# Nanobody substitutions against a Micrococcales XRE-family regulator

The target was a transcriptional regulator with an XRE-family HTH domain, from Micrococcales.

Target sequence (possibly a single domain): MNETVTLKINGPTVRVIRERTGMSLTDLAARTGADKGTISRIETGQRRSSIMMLRRIAYALSVPLEAISYPVMVTKK

Starting nanobody (VHH), numbered sequentially: QLQLVESGGGLVQAGGSMRLSCAASRNSIFFYMGWHRQAPGKQRELVAKIFAGRTTYADSVKGRFTISRDNTKNTVYLQMNSLKVEDTAVYYCAAIDIQELRTYWGQGTQVTVSS

All structures here were computed, and every verdict on binding is a prediction drawn from a modeled interface rather than a measurement.

## E100D

Shortening the acidic side chain at CDR3 position 100 with E100D gave about as good a predicted binder as the starting design. Glutamate only grazed target R55, and aspartate did the same, so neither appeared to make much use of the nearby positive charge. The starting design remained the parent, the best design so far and the base for the next mutant.

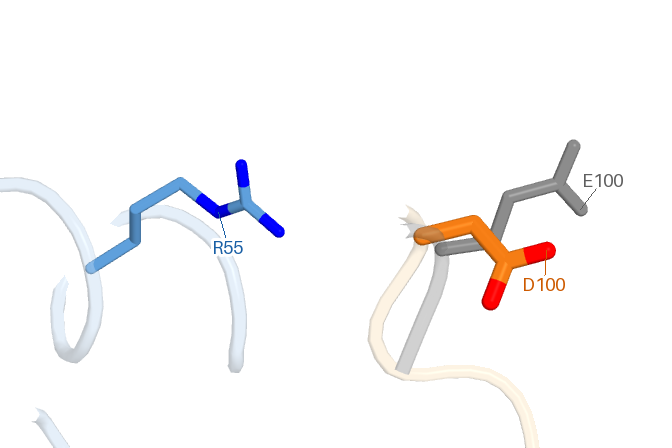
E100D beside target R55, with the old side chain in gray, the new one in orange and the target in blue. Only one of the repeated predictions is pictured each time, with dashes for its possible hydrogen bonds; the text follows the consensus of the predictions, so the two can differ.

## K49I

The CDR2 mutant K49I was a far poorer predicted binder than the parent and was dropped. K49 had rested against target P71, whereas the mutant could not be placed reliably on the target. Isoleucine is hydrophobic, but it is shorter than lysine and branches near the backbone, so it may have lacked the reach to cover the proline ring.

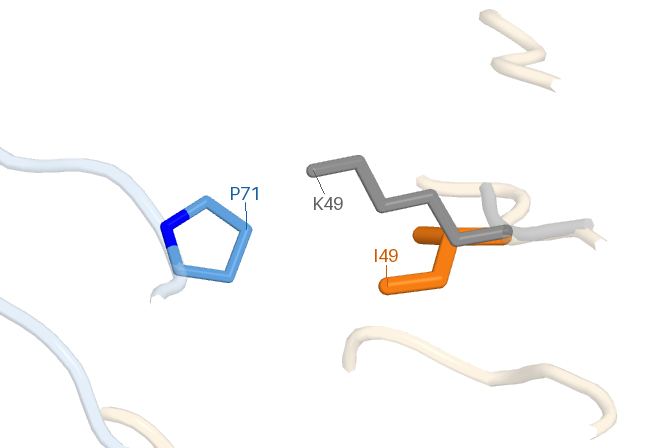
K49I overlaid on the parent's pose, with target P71.

## T103N

T103N, in CDR3, made a much poorer predicted binder. The parent's threonine formed a hydrogen bond to the backbone of V5, in a target strand, and with asparagine the modeled complex became uncertain. Asparagine can also form hydrogen bonds, but its amide sits farther out than threonine's hydroxyl and probably did not match the fixed geometry of the strand. T103 stayed.

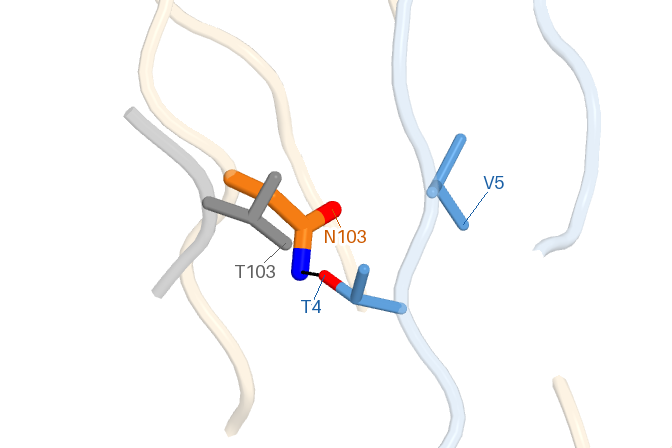
T103N with target T4 and V5.

## T103S

With T103S the nanobody was again a poorer predicted binder than the parent, though by less than with asparagine. Serine kept a hydroxyl that could in principle bond to the backbone of target V5, but no dependable pose confirmed this. The two mutants together suggested that the hydroxyl mattered and that threonine's methyl group helped to orient it. The parent was unchanged.

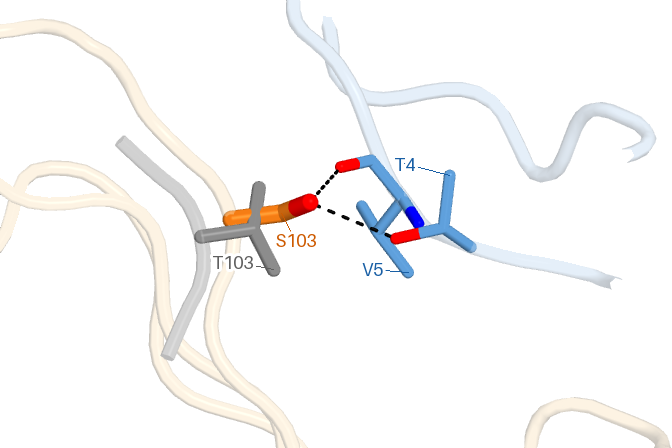
T103S next to target T4 and V5.

## L101R

A far poorer predicted binder resulted from L101R in CDR3, and it was set aside. Leucine had packed against I51, R55 and L65 on the target's helices, while the arginine mutant had no well-defined placement. A long, positively charged side chain plausibly suited neither the hydrophobic residues there nor the like charge of R55.

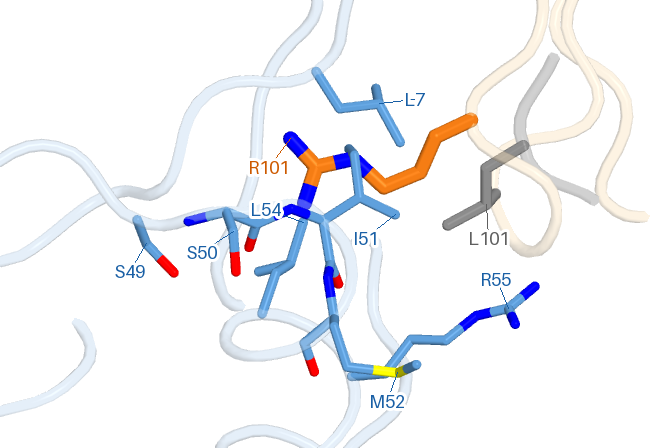
L101R superimposed on the parent's pose, with target residues including L7, I51, L54 and R55.

## F51L

F51L left the nanobody a much poorer predicted binder than the parent. This CDR2 phenylalanine lay across target L7, E66, S69, Y70 and P71, spanning strand and helix residues. No convincing complex emerged with leucine, which suggested that a smaller aliphatic group could not replace the broad, flat ring. F51 was retained.

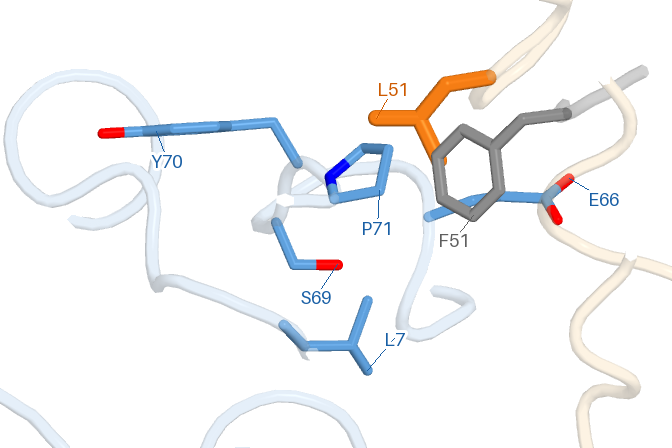
F51L among target L7, E66, S69, Y70 and P71.

## L101W

The L101W mutant was a far poorer predicted binder and was not kept. Leucine's packing with target I51, R55 and L65 gave way to an uncertain pose. Tryptophan is uncharged and largely hydrophobic, so the likely difficulty was fitting its large, rigid ring into the space that leucine had occupied.

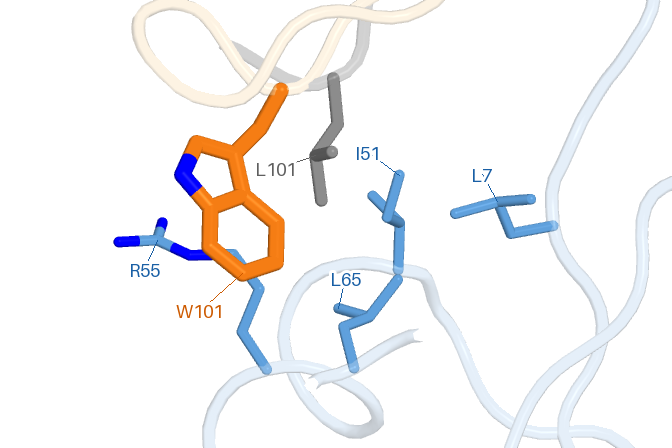
L101W with target L7, I51, R55 and L65.

## Y32S

In CDR1, Y32S produced a much poorer predicted binder. The tyrosine had packed against target V5 and P71, and the serine mutant could not be positioned with confidence. Removing the ring probably left these nonpolar strand residues uncovered, so the parent kept Y32.

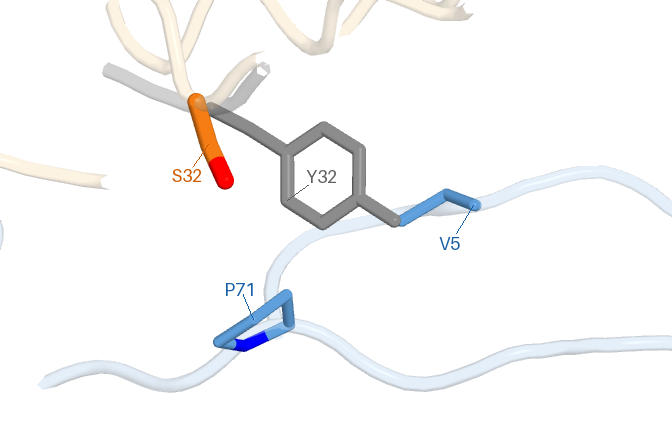
Y32S laid over the parent's pose, with target V5 and P71.

## I98K

I98K, in CDR3, was a better predicted binder and became the new parent. Isoleucine had made only glancing contact with target R55, whereas lysine formed a salt bridge with target E66. The gain probably came from giving a little-used position the length and positive charge to reach an acidic partner.

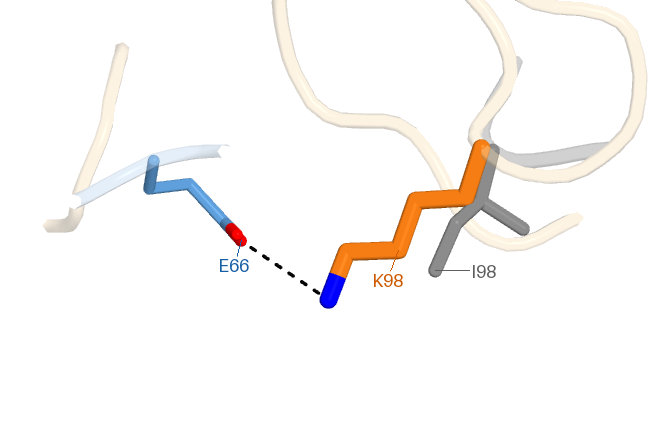
I98K with target E66.

## E100D, repeated

Made on the parent carrying K98, E100D gave a better predicted binder and was carried forward. E100 had brushed target R55, while D100 had no consistent contact with the target, and the nanobody's L101 also lost its packing against target L65. These contacts did not explain the gain. Since the same substitution had earlier made little difference, its effect seemed to depend on the surrounding loop.

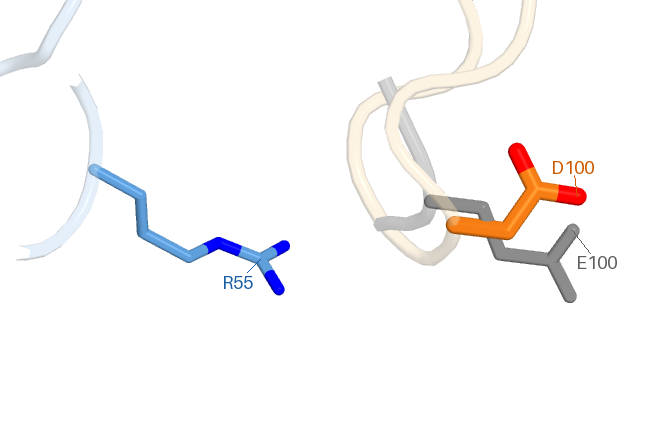
E100D shown with target R55.

## I96Q

Against the parent with I98K/E100D, the CDR3 mutant I96Q was a far poorer predicted binder. I96 lay along the target strand at V5, T6 and L7, and with glutamine there was no trustworthy pose. A flexible polar amide was probably a poor replacement for a compact hydrophobic group beside valine and leucine. The substitution was discarded.

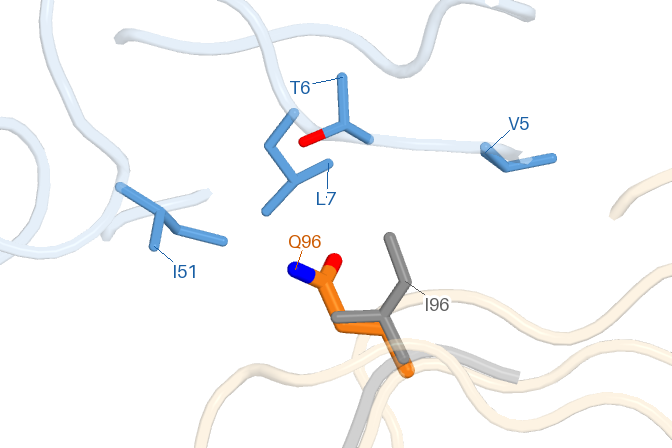
I96Q overlaid on the parent's pose, with target V5, T6, L7 and I51.

## L101I

L101I was neither a clearly better nor a clearly poorer predicted binder. Isoleucine packed against target I51 and R55, just as leucine did in this parent. The site apparently tolerated different branching when size and hydrophobicity were preserved. With no clear gain, L101 stayed.

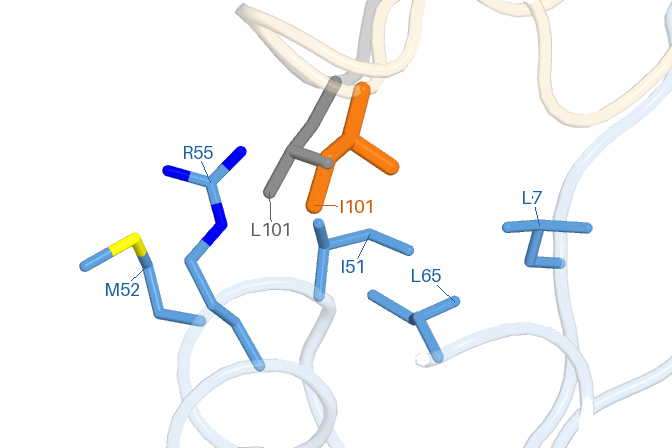
L101I among target L7, I51, M52, R55 and L65.

## I96W

Introducing I96W yielded a much poorer predicted binder, leaving the parent as it was. Isoleucine had fitted against target V5, T6 and L7, but the tryptophan mutant's placement was unreliable. Hydrophobicity alone seemed insufficient here, and the bulky ring may have held CDR3 away from the strand.

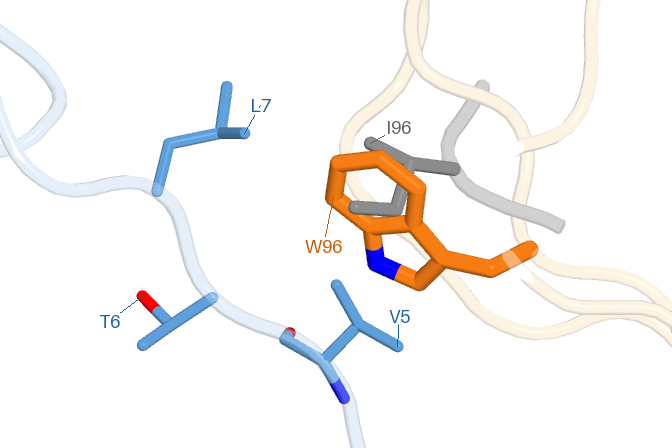
I96W beside target V5, T6 and L7.

## F31I

The CDR1 substitution F31I made a better predicted binder, and it joined I98K/E100D in the parent. Isoleucine packed against the same target residues as phenylalanine: L7, L65 and E66. Elsewhere on the nanobody, framework R44 gained contact with target M73, and L101 regained target L65. The smaller hydrophobic side chain may have let the two surfaces settle together more closely.

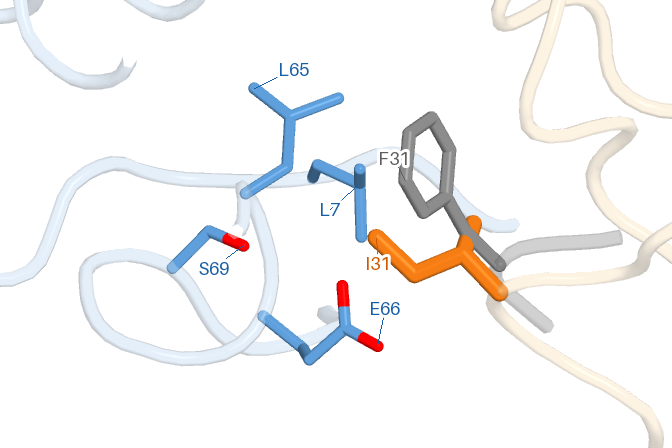
F31I with target L7, L65, E66 and S69.

## I31N

I31N was a poorer predicted binder than the new parent and was dropped. Asparagine still touched target E66 and added a hydrogen bond to it, but the packing against target L7 and L65 disappeared. So did the salt bridge between the nanobody's K98 and target E66. The new hydrogen bond apparently did not repay those losses, and it may have competed with the lysine for the same carboxylate.

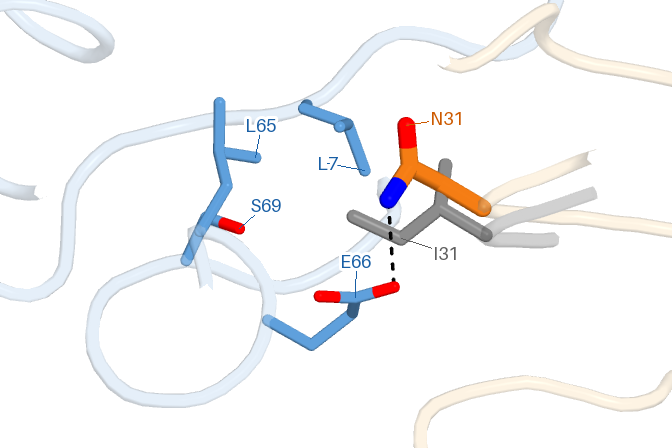
I31N near target L7, L65, E66 and S69.

## L101D

A poorer predicted binder came from L101D, so leucine was kept. Aspartate formed a salt bridge with target R55 and still packed against target I51, but no longer reached target L65. The charge pairing may explain why the penalty was milder than those seen earlier for arginine and tryptophan. Even so, a medium-sized aliphatic side chain seemed to suit this patch best.

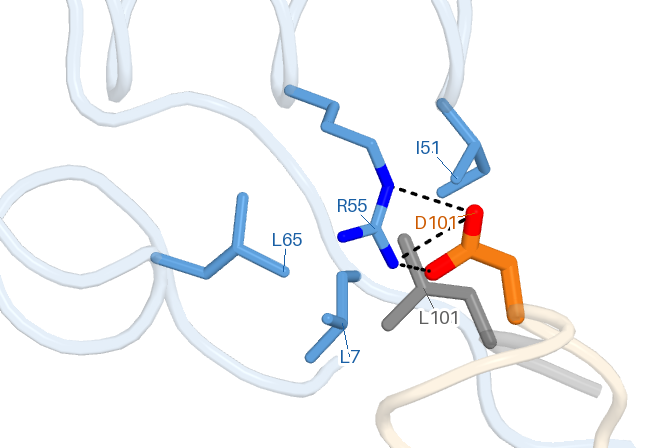
L101D with target L7, I51, R55 and L65.

## I96E

With I96E the nanobody was a far poorer predicted binder, and the parent stood. Isoleucine's contacts with target V5, T6 and L7 gave way to a poorly defined complex. Burying a carboxylate against this mostly nonpolar stretch would be costly. Taken with glutamine and tryptophan, the result suggested that position 96 needed both hydrophobicity and a compact shape.

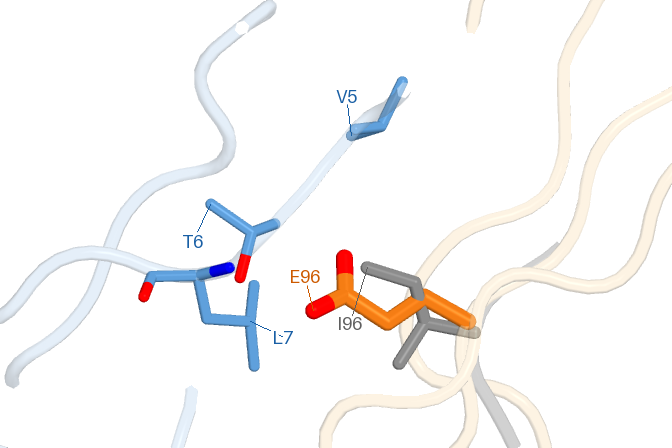
I96E superimposed on the parent's pose, with target V5, T6 and L7.

## F31I/I98K/E100D

The best design of the series carried F31I/I98K/E100D. It was a far better predicted binder than the starting nanobody, and its interface was modeled with confidence.

Final sequence: QLQLVESGGGLVQAGGSMRLSCAASRNSIFIYMGWHRQAPGKQRELVAKIFAGRTTYADSVKGRFTISRDNTKNTVYLQMNSLKVEDTAVYYCAAIDKQDLRTYWGQGTQVTVSS

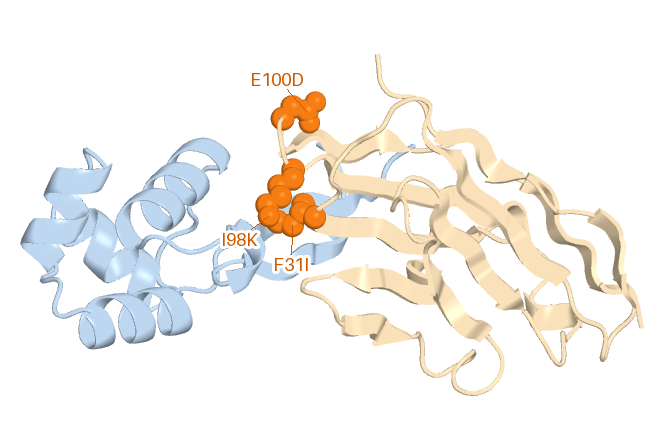
The whole final complex, with the target in pale blue, the nanobody in pale orange and the F31I/I98K/E100D side chains as orange spheres.

## What the predictions favored

Along the target strand from T4 to L7, the predictions favored a compact hydrophobic isoleucine at nanobody position 96 and a threonine at 103 bonded to the V5 backbone. Around target P71, they favored the nanobody's aromatic Y32 and F51 and its long K49. Every substitution tried at these positions gave a poorer predicted binder. The nanobody's H36, R44, A52, Q99 and W105 also contacted the target but were never varied.

On the target's helices, medium-sized aliphatic side chains did best: isoleucine at nanobody position 31, against target L65 and nearby L7, and leucine or isoleucine at 101, against target I51 and R55. Lysine at 98 supplied a partner for target E66. Aspartate at 100 helped once K98 was present, without a steady contact of its own.

The predictions argued against tryptophan at 96 or 101, against trimming the rings at 32 and 51, and against polar or charged side chains at 31, 96 and 101. A new polar contact was favored where it replaced a marginal one, but not where it cost hydrophobic packing.